An asparagine on an exposed stretch of helix marked this binding site, offering hydrogen-bonding groups beside a tyrosine and an isoleucine. It belonged to the target, a GNAT acetyltransferase domain-containing protein from Proteiniborus ethanoligenes, and the binder was a nanobody of 113 residues. All the structures described here were models, and every shift in binding came from calculation rather than experiment.

Target sequence: MLIARKAKDAKDNNEMLNILKQNYIDCNIENSSLSYIIEEDNNIIGGCNFYFIKDNAVINFLVIDKNKTGEKIGDGLLRAVLNYCLINGIKNAYFLGNNQYFIKKGFREEREFNKDVFEKTDKKSDTVLVCNIEKFLSKKCCP

Starting nanobody: QVQLQESGGGLVQPGGSLRLSCAASGTIGRLPQIGWYRQAPGKERELVASIVRNGDIDYAESVEGRFTISRDNVKNTLYLQMNSLKPEDTAMYYCRDIPYGSWGQGTQVTVSS

This is the structural model for those sequences.
């Protein structure tokens, strides 16, 4: 049984950090950021870390345990995070970097600079990916 | 662009209580995440408690069970009720539009016998 939920304690964060390490991702989890985890039968098998800037969210990472198969787990986690963003008044979600998973899911390369997002972030990237959350959640592509 | 002003700090004995207030110049309920930080002398600022717009609340482990964050959207005020205060809670306290809002002057809390 797969359950996506907000991370609630240090145990959740530590398990997310273990999965990051398995995937060779060098990211910190800041206390001011927000996280969702995904569990399979009470085992944490993935996580997504993000934060808000005005009506935008910035995704720091989305990771799944390398020993788990299929995009269905990652898709479920992403939809849960975007729904959480939506109910909190967030309109767009960003990922700073060239990431094929997000591109495949319908994030598009942002050609116009968003000052609110870029002035506030420490991360620099040649590629910025963006998703309109309402459109993503309401207009998912057909199988 | 929402300006936040802290108040309610003071000197209190261990075991005492204080309520901090954070008055907002705009609609506080529209901020996606707002909360309280504190900075003790010689230490980095740390997040103490936060409220997400949908009402989700997070506390630092060191204050959970003793501090209560609340938000009054009619009065545009964020509160931090601090009970069972300890000397370790001595710090300058700040409210903030998380994570990139400007820092205010803060309000000093001192717990000493």
């Amino acid at each position: 049984m797969l359950i996506a939920r907000k991370a609630k304690d240090a145990k959740d964060n530590n398990e997310m950090l273990n999965i990051l390490k398995q995937n060779y991702i060098d990211c910190n989890i800041e206390n001011s950021s927000l996280s969702y985890i995904i569990e399979e039968d009470n085992n944490i098998i993935g996580g997504c870390n993000f934060y808000f800037i005005k009506d935008n969210a910035v995704i720091n990472f989305l990771v799944i345990d390398k020993n788990k198969t299929g995009e269905k787990i990652g898709d479920g986690l992403l939809r849960a995070v975007l729904n959480y963003c939506l109910i909190n008044g967030i309109k767009n979600a960003y990922f700073l970097g060239n990431n094929q998973y997000f591109i495949k899911k319908g994030f598009r390369e942002e050609r116009e600079f968003n000052k609110d997002v870029f002035e506030k972030t420490d991360k620099k990237s040649d590629t910025v990916l963006v998703c309109n959350i309402e459109k993503f959640l309401s207009k998912k592509c057909c199988p | 662009q929402v300006q936040l002003q802290e108040s309610g700090g003071g000197l209190v004995q261990p075991g005492g209580s204080l309520r901090l207030s954070c008055a907002a110049s705009g609609t506080i309920g529209r901020l996606p995440q707002i909360g309280w930080y504190r900075q003790a002398p010689g230490k980095e600022r740390e997040l103490v408690a936060s409220i997400v717009r949908n009402g989700d609340i997070d506390y630092a482990e060191s204050v959970e069970g003793r501090f209560t964050i609340s938000r009054d959207n009619v009065k545009n005020t964020l509160y931090l009720q601090m009970n069972s205060l300890k000397p370790e809670d001595t710090a300058m306290y700040y409210c903030r539009d998380i994570p990139y809002g400007s820092w205010g002057q803060g309000t000093q809390v001192t717990v000493s016998s």

Residues are numbered sequentially along each chain, not by an antibody convention. In the starting model, the nanobody's CDR2 lay against that asparagine, N88, and the nearby Y84 and K6. CDR1 rested on target L34 and F52, framework residue L47 met target N31 and S32, and CDR3 extended toward target Y51, I53 and K120. Each candidate carried one replacement in the nanobody and was compared with the incumbent, the best design up to that point.

The first candidate carried R53→K in CDR2, and predicted affinity fell sharply. The arginine had leaned against target N88, whereas the lysine variant could not be docked with confidence. Both side chains are positive, so charge alone was evidently insufficient. Arginine's broad, flat guanidinium group may have suited this surface better than lysine's compact amine.

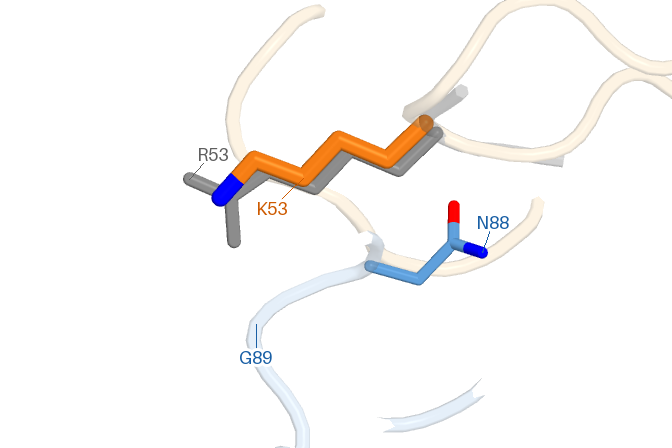
R53→K beside target N88 and G89, with the old side chain in gray, the new one in orange and the target's residues in blue. These views use one predicted model apiece and draw its polar contacts as dashes; the text follows the consensus of the predictions, so the two can differ.

D56→N, also in CDR2, ranked far lower than the incumbent. The aspartate had touched target K6 and formed a hydrogen bond with target Y84, but with asparagine no reliable complex emerged. An amide keeps nearly the same shape while giving up the negative charge, which probably mattered between a lysine and a tyrosine hydroxyl.

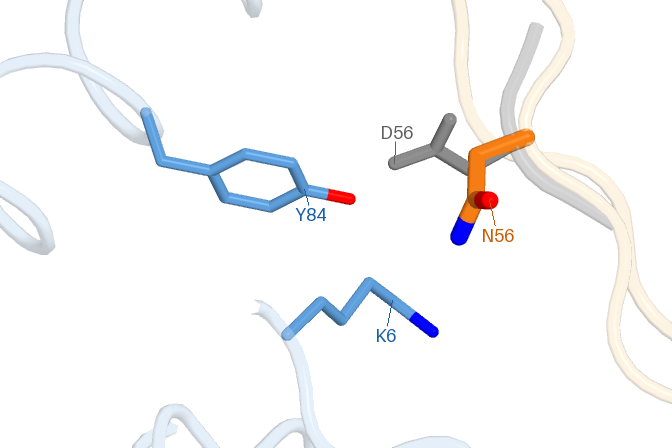
D56→N laid onto the earlier design's pose, with target K6 and Y84.

The CDR2 replacement N54→K was predicted to diminish binding greatly. The nanobody's asparagine had nestled against target N88, with a backbone hydrogen bond between them, and the lysine left the binding mode uncertain. A long, charged side chain may have been hard to accommodate where the loop came so close to the helix.

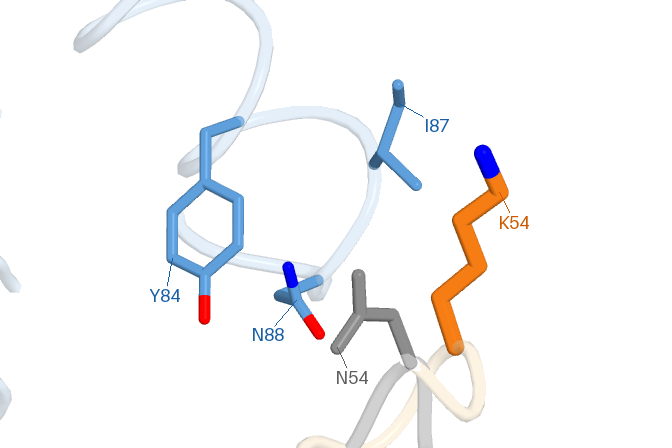
N54→K near target Y84, I87 and N88.

D56→E was computed to be strongly unfavorable. No dependable model remained to show whether the contacts with target K6 and Y84 could survive. Glutamate preserves the charge but carries it one methylene farther out, so the result suggested that the placement of the carboxylate mattered as well as its presence.

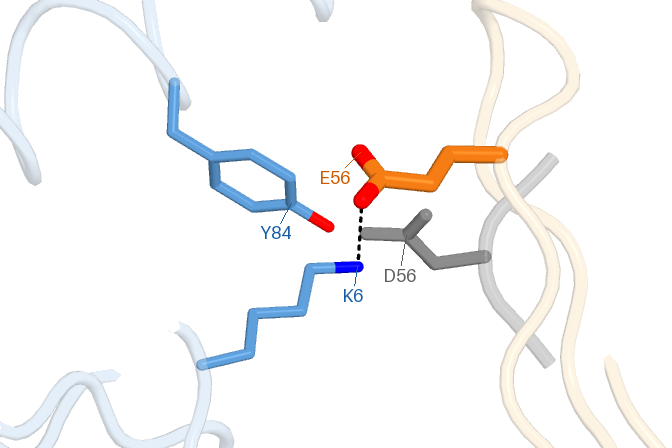
D56→E with target K6 and Y84.

With P99→L in CDR3, predicted affinity dropped steeply. The proline had only grazed target S32, Y51 and F52, and the leucine variant had no well-defined placement. Such faint contacts hardly explained the loss. Proline's ring restricts the backbone, however, and it may have held CDR3 in a shape that the bulkier, more flexible leucine could not maintain.

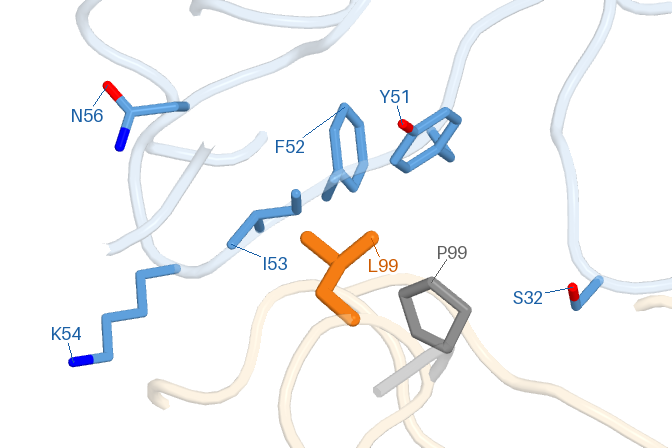
P99→L laid onto the earlier design's pose, among target S32, Y51, F52, I53, K54 and N56.

A candidate with V52→S in CDR2 ranked much lower. The valine had sat against target Y84 and N88, while the serine variant yielded no trustworthy complex. Serine is smaller and polar, and probably could not supply the nonpolar surface that valine had presented to the tyrosine ring.

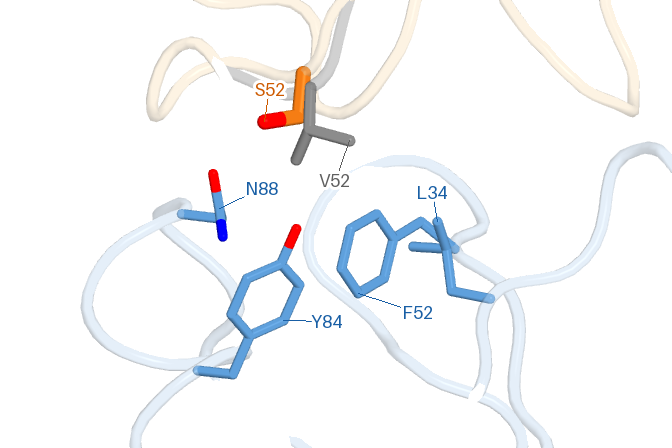
V52→S laid onto the earlier design's pose, with target L34, F52, Y84 and N88.

D56→T brought a large fall in predicted affinity, and the modelled binding mode again became unreliable. Threonine can form hydrogen bonds, but it is neutral, branched and shorter in reach than aspartate. Taken with asparagine and glutamate, it suggested that the spot beside target K6 and Y84 called for both aspartate's charge and its length.

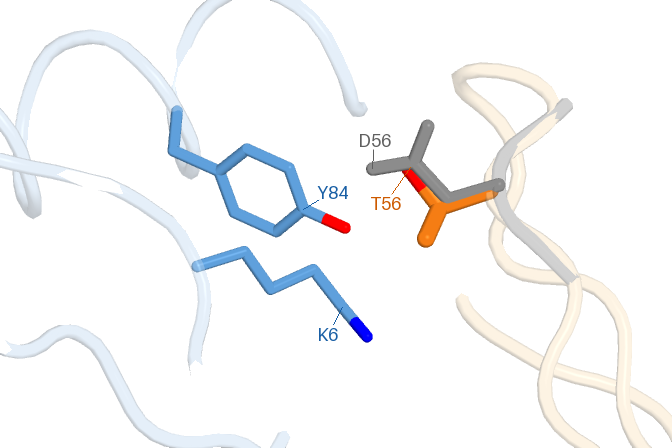
D56→T laid onto the earlier design's pose, next to target K6 and Y84.

R53→T was computed to be highly unfavorable. Where the arginine had lain on target N88, the threonine variant offered no credible arrangement to inspect. Since neither a long cation nor a short polar residue could stand in, the guanidinium group at the end of a long chain seemed the likeliest requirement.

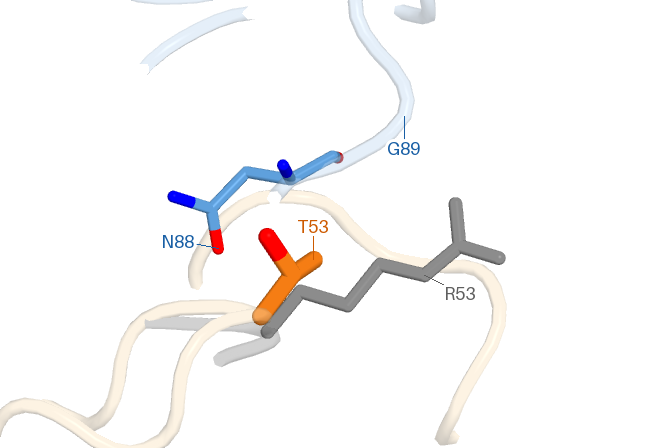
R53→T laid onto the earlier design's pose, near target N88 and G89.

I57→T, in CDR2, was predicted to boost binding, and this candidate became the incumbent. The isoleucine had made no consistent contact with the target, and the threonine merely brushed target K6, so direct contacts did not account for the gain. Threonine keeps isoleucine's branching close to the backbone while adding a hydroxyl, which may have suited a position facing solvent.

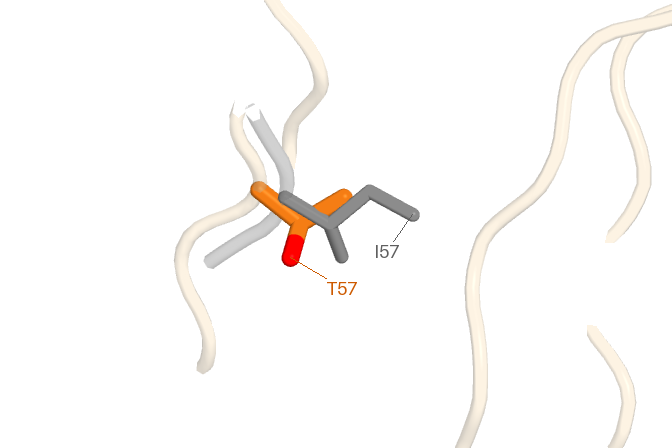
I57→T, with no target residue close enough to be drawn.

On this new background, N54→R ranked far lower. The incumbent's asparagine had fitted against target I87 and N88, keeping the backbone hydrogen bond to the latter, but the arginine variant could not be placed reliably. The result echoed lysine at this position and again pointed to excess length, positive charge or both.

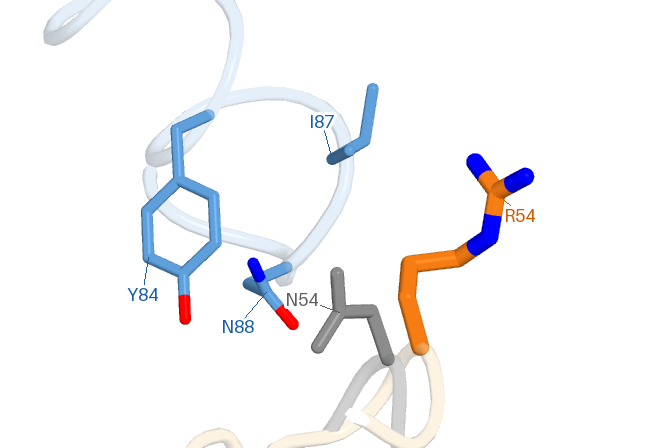
N54→R beside target Y84, I87 and N88.

Predicted affinity rose with N54→S, which joined T57 in the incumbent. The serine retained the contact with target I87 and the backbone hydrogen bond to N88, and it added a further hydrogen bond to N88 where asparagine had simply rested against it. Elsewhere, the nanobody's R53 gained contact with target G89, and its D56 formed salt bridges with target K6 and K8. A small hydroxyl-bearing side chain probably let the loop settle more closely on the helix, a reading consistent with the losses seen for lysine and arginine.

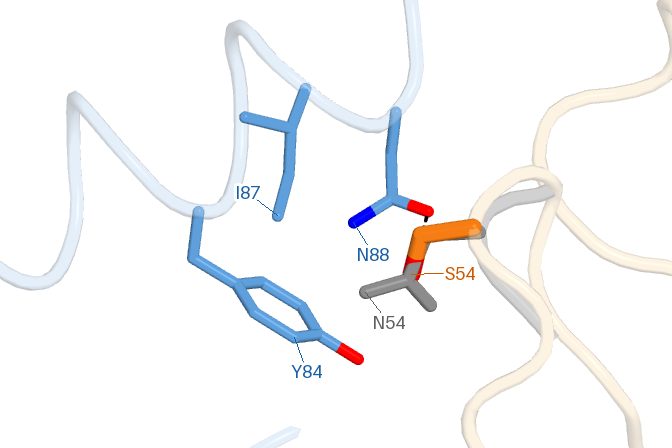
N54→S with target Y84, I87 and N88.

The CDR3 replacement Y100→R was computed to be strongly favorable, and it too was carried forward. The tyrosine had lain against target I53 and K120 and formed a hydrogen bond to the K120 backbone. The arginine instead rested on target K54 and made a salt bridge with target D55. Next to it, the nanobody's P99 gained contacts with target F52 and I53, along with a hydrogen bond joining its backbone to that of target K54.

There was a cost in CDR2, where D56 lost its salt bridges to target K6 and K8 and its close packing with Y84, although it kept the hydrogen bond to that tyrosine. The new charge pair and the closer seating of CDR3 apparently more than compensated.

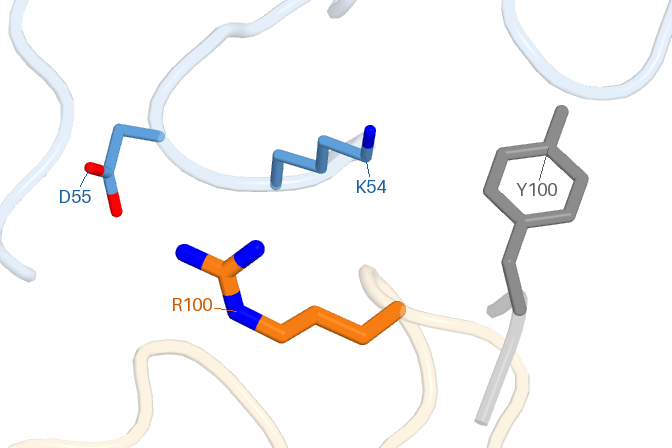
Y100→R with target K54 and D55, the old binder laid onto the new pose.

G101→A, one residue farther along CDR3, left predicted affinity about the same, and the incumbent stayed. The glycine had just skimmed target K120, while the alanine made no lasting contact, and the nanobody's R53 lost its contact with target G89. The added methyl group seemed to be tolerated without finding anything useful to touch.

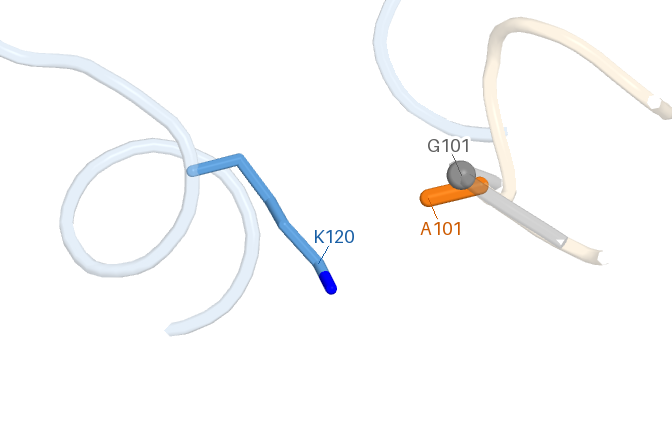
G101→A near target K120.

The candidate bearing T57→K ranked roughly level with the incumbent and was not kept. By this stage the threonine had no persistent contact with the target, and neither did the lysine, though the nanobody's D56 regained its packing against target Y84. That two such different polar residues performed alike fitted the idea of an exposed position, where shedding the nonpolar isoleucine may have been what counted.

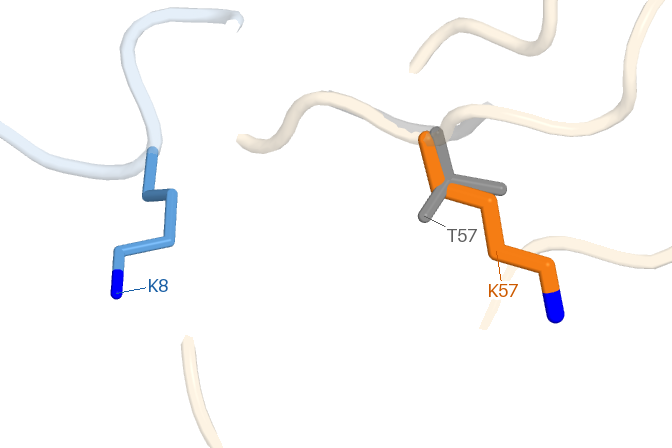
T57→K with target K8.

R96→F, at the base of CDR3, was predicted to diminish binding severely. The arginine had stood near target K120, a pairing of like charges that would ordinarily repel, yet the neutral phenylalanine variant produced no convincing complex. The contacts did not explain this. Arginine may have supported the nanobody's own loop structure, or the rigid aromatic ring may have fitted poorly.

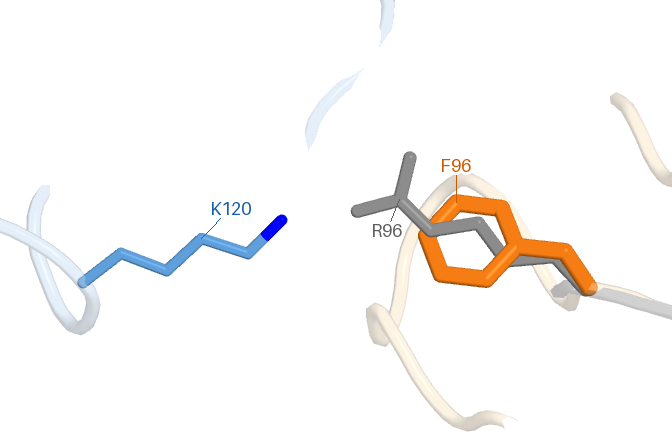
R96→F laid onto the earlier design's pose, near target K120.

The best design overall therefore combined N54→S, I57→T and Y100→R. It ranked far higher than the starting nanobody in predicted binding, and its interface was modelled with confidence.

Final nanobody: QVQLQESGGGLVQPGGSLRLSCAASGTIGRLPQIGWYRQAPGKERELVASIVRSGDTDYAESVEGRFTISRDNVKNTLYLQMNSLKPEDTAMYYCRDIPRGSWGQGTQVTVSS

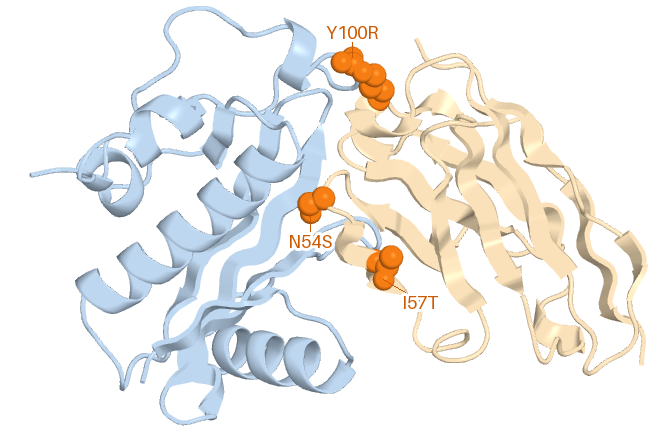
The whole final complex, with the target in pale blue, the nanobody in pale orange and the side chains that differ from the start as orange spheres.

Against this target, the predictions favored a CDR2 closely fitted to the helix around N88. That meant a compact nonpolar valine at nanobody position 52, against target L34 and N88; arginine at 53, over target N88 and G89; and a small serine at 54, touching target I87 and hydrogen-bonded to N88. Aspartate was preferred at 56, where it bonded to target Y84, while position 57 did better with a polar residue than with isoleucine. In CDR3, the models favored proline at 99, along target F52, I53 and K54, followed by an arginine that could reach target D55.

Other nanobody contacts in the final model went untested. P32 lay on target F52 and I90, Q33 bonded to the backbone of target S32, L47 covered target N31 and S32, and D58 formed a salt bridge with target K6.

The predictions argued against long, positive side chains at nanobody position 54, serine at 52, leucine at 99 and phenylalanine at 96, even though the arginine there sat near a like charge. They also disfavored every substitute tried for R53 and D56, including the seemingly conservative ones, which suggests that a binder needs to match this site in shape and reach as well as in charge.